# Designing a minibinder against the thioesterase THEM4

The target is acyl-coenzyme A thioesterase THEM4 from the Terrabacteria group, possibly a single domain of the protein. The site combines a strand near its N-terminus with helices and loops from later in the chain.

Target sequence: MTSEAAAAAGAAIETPEGRFEFAPHNCFACGTLNAGGLGLTLHVEPGRSWTELALDRRFEGWDGIVHGGILCTILDEVMAWALVGGDDWGVTARMNVDFRRPVEVGAPIRAEGWITRSRRRVVDTAGRIIDPATGTELASATGVFVAVDPARKQDLRARYAYRPADPAEPADGSVR

Starting minibinder, 68 residues: GRTVYTMRAYVVGNTLVADLIADDGLIVLRFVKDPDPDDPDRPPTRAEFRRFRALARRQFARMGFPIR

The two are predicted to dock like this:
């Protein structure tokens, strides 16, 4: 019935030379195991990230308009991934969002996140959602991220790692 | 302590893949290069595979994962 084939690839980070892939996980924003999620494909370079998409009616708030909370999720994600091009995971400590114009269901958007300041284990970020055809800013955000310590980073890494039975071609009954 | 990583590269179909492996054996990240979109059914050559290995090592290092 439902195939697990859709979860074969993990979340991806595109680069000009290829792409990085993380093990499949349940993140609402980018996780391939979350069928109800946004399925974002992130593009990452040092200190910045972006994604482009059009949101369908599943993410509607007011009739024809994307729910503001979905935009918050997208902004949080692109700001967080701006840190991934650096050294460590950061967890969101604070985010402020300004909604400038309604985002219509089905309308193409571009979301961008970047580091504005980095001090020790605290990273300030900014983000925006724009209409890619006009450059009009539809929403903007600021974020504060706190890098996890090495022990917590190691624990999180283990939770999201590929398991030995997760190579591209499983050898045993992993398809059951 | 500093984690020392190893890398294992291989081909799946015509796609080049490199696994980043932590010192506990966990595969924590993959770097992937799809086949040429103009000739997707052509297998990678040995020279292309060698270049991919070097590329993947550089890409993991740039992401903060130095390879032994």
């Amino acid at each position: 019935m439902t195939s697990e084939a859709a979860a074969a690839a993990g979340a991806a980070i595109e680069t000009p030379e290829g792409r990085f892939e993380f093990a499949p996980h349940n993140c609402f924003a980018c996780g391939t195991l979350n069928a109800g999620g946004l399925g974002l494909t992130l593009h990452v370079e040092p200190g910045r990230s972006w994604t482009e998409l059009a949101l369908d009616r599943r993410f509607e708030g007011w009739d024809g308009i994307v729910h503001g909370g979905i935009l918050c999720t997208i902004l949080d994600e692109v700001m967080a991934w701006a840190l991934v091009g650096g050294d460590d995971w950061g967890v969101t400590a604070r985010m402020n969002v300004d909604f400038r114009r309604p985002v219509e269901v089905g309308a193409p958007i571009r979301a961008e996140g970047w580091i504005t300041r980095s001090r020790r284990r605290v990273v300030d970020t900014a983000g925006r959602i724009i209409d890619p055809a006009t450059g009009t800013e539809l929403a903007s955000a600021t974020g504060v991220f706190v890098a996890v310590d090495p022990a917590r980073k190691q624990d999180l890494r283990a939770r999201y790692a590929y398991r030995p039975a997760d190579p591209a071609e499983p050898a045993d009954g992993s398809v059951r | 302590g500093r984690t020392v990583y190893t890398m294992r590269a291989y081909v799946v179909g015509n796609t080049l893949v490199a696994d980043l492996i932590a010192d506990d054996g966990l595969i924590v990240l993959r770097f992937v290069k799809d086949p040429d979109p103009d000739d997707p059914d052509r297998p990678p050559t040995r020279a292309e595979f060698r270049r991919f290995r070097a590329l993947a090592r550089r890409q993991f290092a740039r992401m903060g994962f130095p390879i032994r």

Initially, the binder's third strand pairs with the target strand, with backbone hydrogen bonds from binder Arg30 and Val32 to target Glu21 and Arg19. Binder Leu29, Phe31, Gln59, Phe60 and Met63 surround target Phe20, while binder Ile27 forms a backbone hydrogen bond with target Tyr162.

All structures and outcomes here are computed, so every verdict on binding is a prediction rather than a measurement. Each trial makes substitutions in the running best binder and is compared with it.

## The rim and the pairing strand

Problem 1. How does Leu55Lys, in the binder's helix, affect the ranking?

Solution. The design ranks about the same. Leucine rests against target Glu17, and lysine keeps that contact while adding a salt bridge. The binder also moves, gaining contacts with target Asp87, Arg157 and Ala165. Competition from water may limit the value of the new charge pair. Leu55 stays.

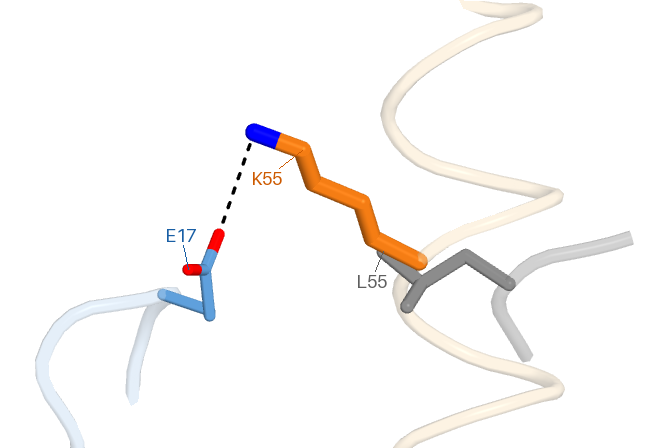
Leu55Lys beside target Glu17, with the old side chain gray, the new one orange and the target blue. Each close-up shows one of several predicted models, with close polar atoms joined by dashes; only those that persist from model to model count as bonds in the text.

Problem 2. What follows from Asp34Gln, in the loop after the third strand?

Solution. The ranking hardly moves, and Asp34 stays. Its salt bridge to target Arg19 disappears with neutral glutamine, as does the packing of binder Val32 against that arginine. A new salt bridge between binder Asp23 and target Arg157 may compensate.

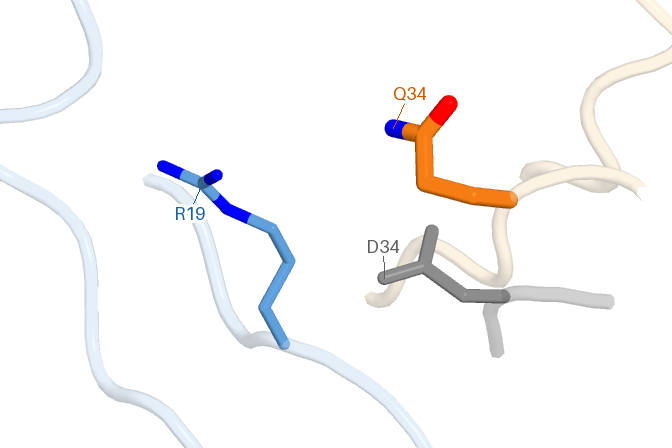
Asp34Gln with target Arg19.

Problem 3. How does Thr3Pro, in the N-terminal loop, fare?

Solution. It ranks level with the running best and is not kept. Threonine only grazes target Arg157, and proline makes no lasting contact, so little seems to be at stake in this arrangement.

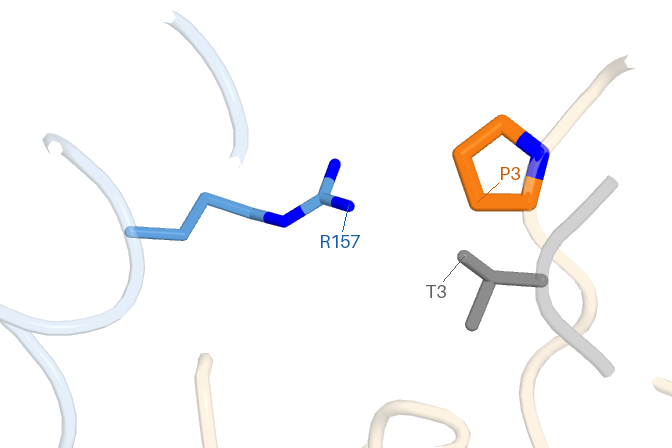
Thr3Pro with target Arg157.

Problem 4. What does Val32Trp do in the third strand?

Solution. The variant ranks worse. Valine pairs with the backbone of target Arg19 and lies against Arg19 and Glu21. With tryptophan, the binder cannot be placed reliably. The bulky ring may obstruct a pairing that suits compact, strand-favoring valine, which stays.

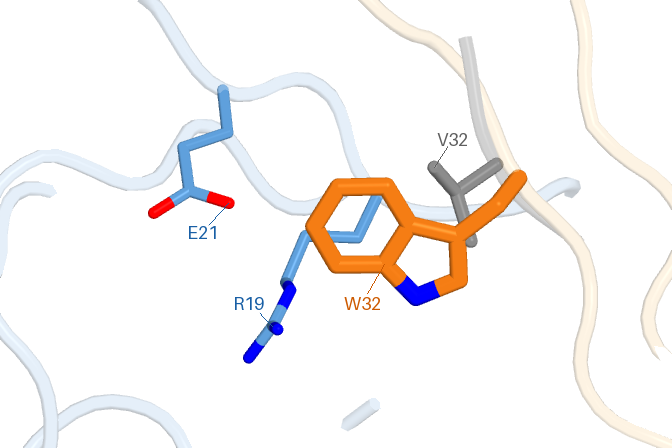
Val32Trp with target Arg19 and Glu21.

## The helix facing target Phe20

Problem 5. Where does Met63Leu, near the end of the helix, rank?

Solution. It ranks better and becomes the running best. Leucine keeps methionine's contacts with target Phe20 and Val84 and also reaches Val44. Its branched, less flexible side chain probably fits this hydrophobic patch more snugly.

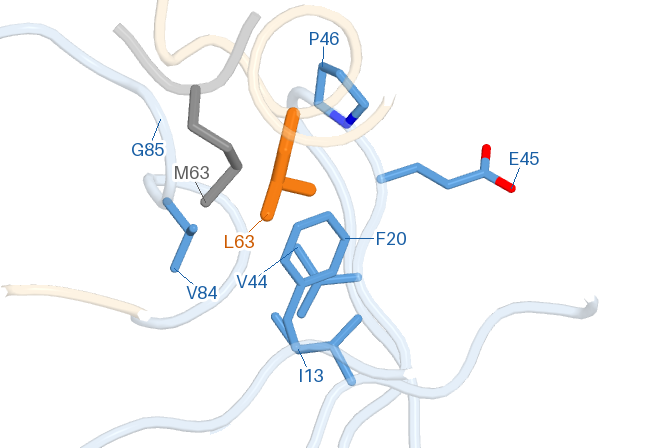
Met63Leu among target residues including Phe20, Val44 and Val84.

Problem 6. What is the effect of Gln59Ala, one helical turn earlier?

Solution. There is no real change in rank, so Gln59 stays. Alanine gives up glutamine's hydrogen bond to target Glu17 but still touches target Phe20, suggesting that the hydrogen bond contributes little.

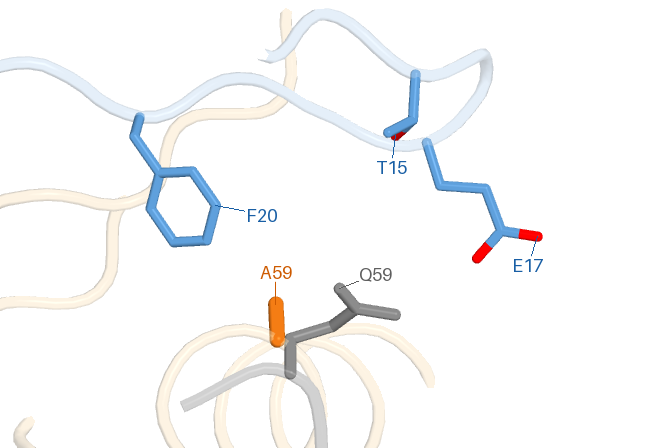
Gln59Ala with target Thr15, Glu17 and Phe20.

Problem 7. What happens when Phe49Leu, Gln59Val and Leu63Arg in the helix accompany Phe65Tyr just beyond it?

Solution. The combination ranks far worse and is dropped. Beforehand, binder Phe49 touches target Val175, Gln59 and Leu63 meet target Phe20, and binder Phe65 lies against target Val84 and Gly85. The variant has no dependable placement. Putting charged arginine into the hydrophobic patch is a plausible cause, but no substitution is isolated.

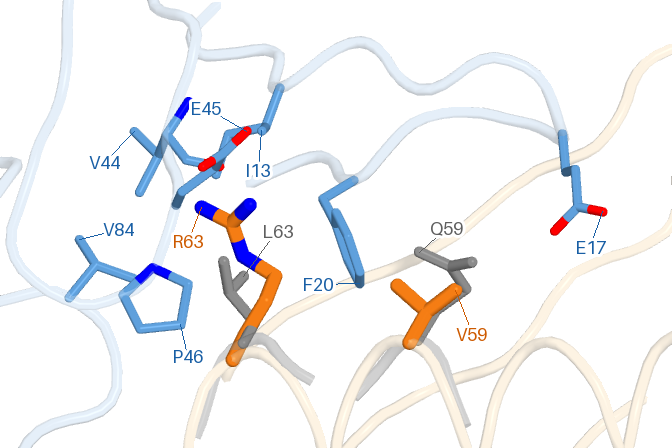
Leu63Arg and Gln59Val laid onto the earlier design's pose, near target Glu17, Phe20, Val44 and Val84.

Problem 8. How does the helix substitution Phe60Ile compare?

Solution. It ranks worse, and Phe60 stays. The original ring contacts target Phe20, whereas isoleucine leaves the binder's position uncertain. Both are hydrophobic, so the ring's size or flat shape may matter.

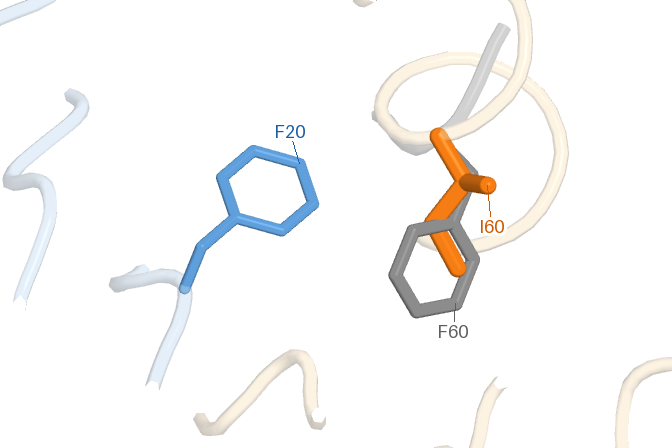
Phe60Ile with target Phe20.

## The first strand and the loops

Problem 9. What comes of Tyr10Gln in the first strand?

Solution. The rank is essentially unchanged. Tyrosine hydrogen-bonds to the backbone of target Ala168 and touches Pro170 and Ser174. Glutamine loses these contacts, and binder Phe49 leaves target Val175. These interactions with the target's tail appear dispensable here, although Tyr10 stays.

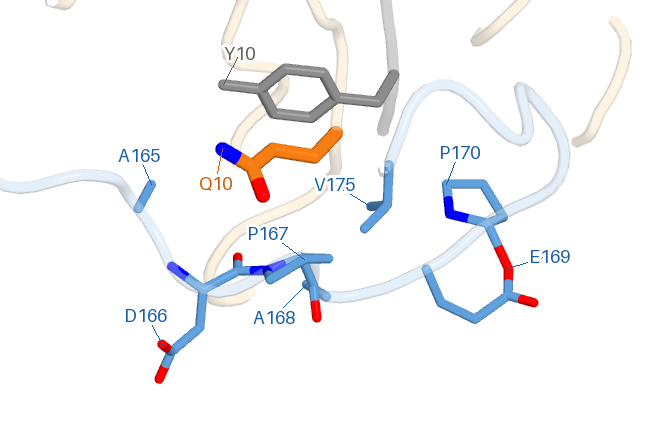
Tyr10Gln beside the target's tail, including Ala168, Pro170 and Val175.

Problem 10. How does Ile27Lys, in the loop before the third strand, fare?

Solution. It roughly ties with the running best and is not adopted. Lysine preserves the backbone hydrogen bond and packing with target Tyr162 and adds a salt bridge to target Glu169. Binder Tyr10 replaces Phe49 against target Val175. Again, an added charge pair brings no clear predicted benefit.

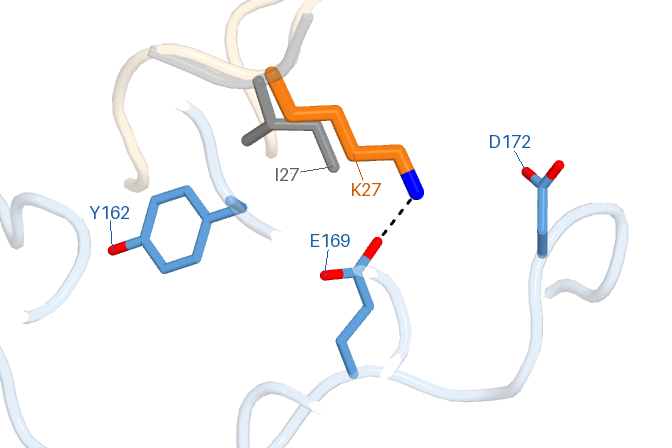
Ile27Lys with target Tyr162, Glu169 and Asp172.

Problem 11. What results from the loop substitutions Thr3Ile, Leu26Ser and Asp34Ala, together with Gln59Met in the helix?

Solution. This set ranks worse and is discarded. In the running best, Thr3 skims the target, Leu26 lies against target Arg157, Ala158 and Ala161, Asp34 pairs with target Arg19, and Gln59 meets target Glu17 and Phe20. The variant cannot be positioned with confidence. Removing both leucine's nonpolar bulk and aspartate's charge may be costly, though the individual effects are unknown.

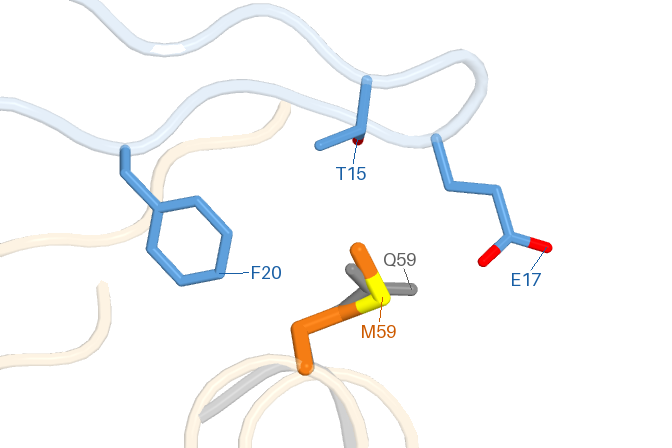
Gln59Met laid onto the earlier design's pose, with target Thr15, Glu17 and Phe20.

## The sheet, the helix and the chain ends

Problem 12. Where does a design rank with Val17Arg in the second strand, Ala47Asp and Gln59Ala in the helix, and Phe65Tyr beyond it?

Solution. It ranks better, and all four substitutions enter the running best. Binder positions 17 and 47 have no persistent target contact before or after. Ala59 touches target Glu17 and Phe20 without glutamine's hydrogen bond. Tyr65 loses phenylalanine's contact with target Val84 but stays against Gly85 and hydrogen-bonds to its backbone. Elsewhere, binder Thr3 gains hydrogen bonds to target Asp87, and binder Phe31 reaches target Glu17.

The new polar contacts may help, but no single substitution earns the credit. Gln59Ala alone is neutral, and Phe65Tyr also appears in the far worse variant of trial 7.

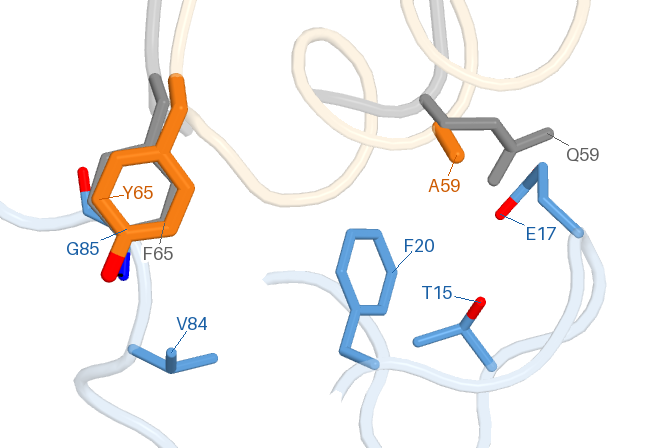
Gln59Ala and Phe65Tyr with target Thr15, Glu17, Phe20, Val84 and Gly85.

Problem 13. What do Val12Glu and Val32Thr in the sheet, Ile27Leu in a loop and Leu63Met in the helix do together?

Solution. They rank far worse, and none is kept. Beforehand, Val12 has no stable target contact, Ile27 and Val32 pair with the target backbone, and Leu63 meets target Phe20, Val44 and Val84. No trustworthy arrangement emerges afterward. Reversing the helpful Met63Leu and making position 32 more polar could both contribute.

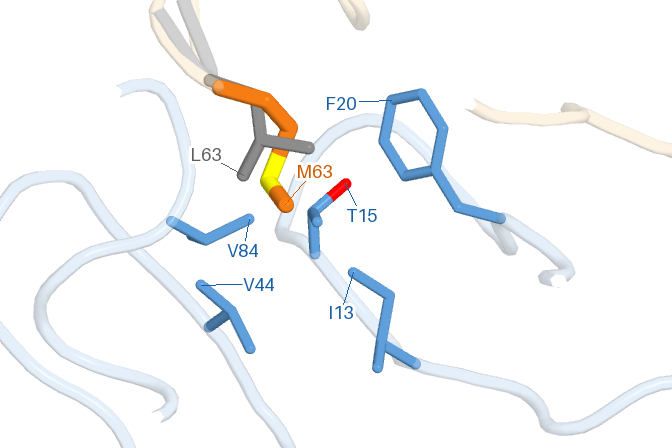
Leu63Met laid onto the earlier design's pose, near target Phe20, Val44 and Val84.

Problem 14. What is the effect of Leu20Ala in the binder's second strand?

Solution. The design ranks far better and becomes the running best. Neither side chain holds a contact with the target, yet the binder settles differently. Binder Tyr5 gains a hydrogen bond to target Arg157, and binder Tyr10 meets target Ser174. Meanwhile, binder Thr3 leaves target Asp87, binder Leu26 leaves target Arg157, and binder Arg8 approaches the similarly charged target Arg176.

These mixed changes do not readily explain so large a gain. A smaller side chain may let the binder's own fold adjust and present a better-matched surface.

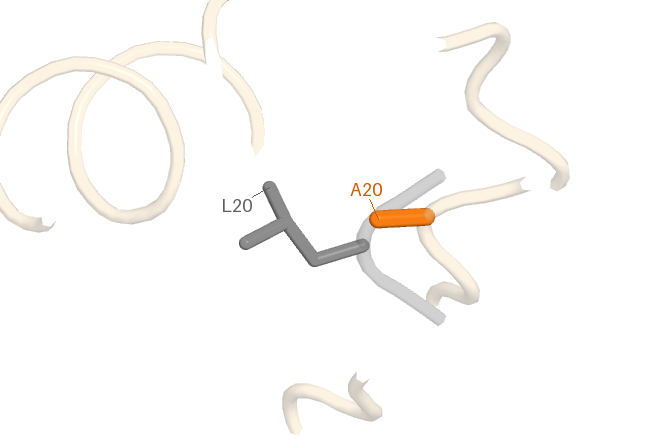
Leu20Ala, with no target residue close enough to be drawn.

Problem 15. How does Phe60Ile fare in the helix of this running best?

Solution. Here it ranks far worse, so Phe60 remains. Isoleucine still touches target Phe20, but the binder moves. Binder Tyr65 loses its current hydrogen bond to target Arg157, and binder Tyr10 leaves target Ser174. New contacts, including a salt bridge from binder Arg17 to target Glu169, do not rescue it. Both trials of this substitution suggest that the aromatic ring helps seat the binder.

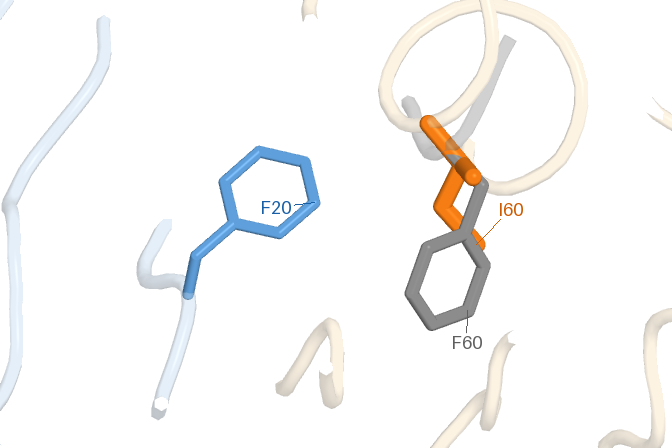
Phe60Ile beside target Phe20.

Problem 16. What does Ala9Ser do in the first strand?

Solution. The result ranks far worse, and Ala9 is retained. Alanine lightly brushes target Ser174 and Val175, while serine holds no contact. The binder repositions, bringing Leu63 against target Val84 but separating binder Tyr10 from target Ser174 and breaking the hydrogen bond from the binder's Gly64 backbone to target Arg157. Alanine's faint contacts hardly explain the drop; the added hydroxyl may disturb the binder's own packing.

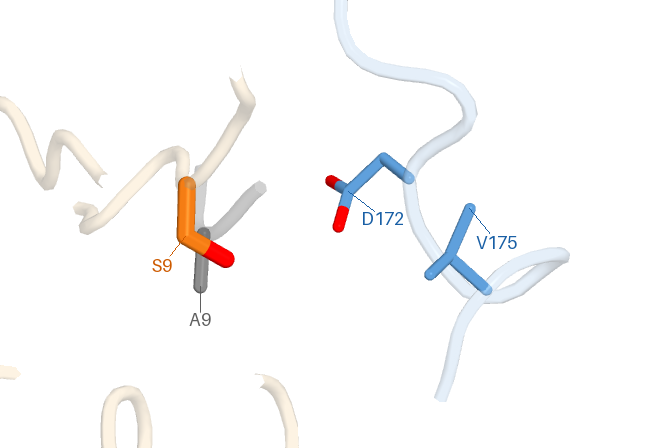
Ala9Ser with target Asp172 and Val175.

Problem 17. How do Thr3Val, Asp34Pro and Tyr65Phe in the loops fare with Ala59Val in the helix?

Solution. Together they rank far worse and are rejected. In the running best, Thr3 hydrogen-bonds to target Gln154, Asp34 forms a salt bridge with target Arg19, and Tyr65 hydrogen-bonds to target Arg157. Their replacements lack these polar side-chain groups, and valine may crowd the spot where Ala59 meets target Glu17 and Phe20. With no reliable model of the complex, the cause remains uncertain.

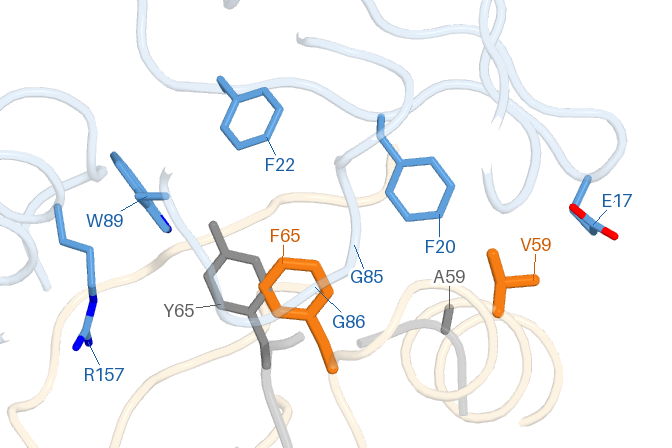
Ala59Val and Tyr65Phe among target residues including Glu17, Phe20, Trp89 and Arg157.

## The whole interface

The overall best design comes from trial 14 and ranks far better than the start, with a confidently predicted interface. It carries Val17Arg, Leu20Ala, Ala47Asp, Gln59Ala, Met63Leu and Phe65Tyr.

Final sequence: GRTVYTMRAYVVGNTLRADAIADDGLIVLRFVKDPDPDDPDRPPTRDEFRRFRALARRAFARLGYPIR

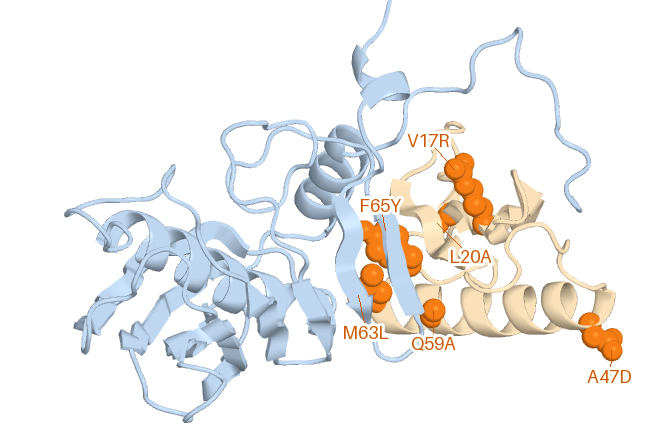
The final complex, with the target pale blue, the binder pale orange and side chains that differ from the start as orange spheres.

The predictions favor a binder that surrounds target Phe20 with nonpolar side chains: Leu29, Phe31, Ala59, an aromatic Phe60, and leucine over methionine at 63. Backbone pairing runs through binder Ile27, Arg30 and Val32, with compact valine preferred to tryptophan at 32. Around this center, binder Tyr5 and Tyr65 hydrogen-bond to target Arg157, while binder Asp34 and Arg62 form salt bridges with target Arg19 and Glu17.

The predictions also favor alanine at binder positions 9 and 20, despite little or no direct contact. They give no clear reward for extra salt bridges from lysine at 27 or 55. They argue against tryptophan at 32, isoleucine at 60 and serine at 9 and, less certainly, against a charge at 63 or removing several polar rim contacts at once.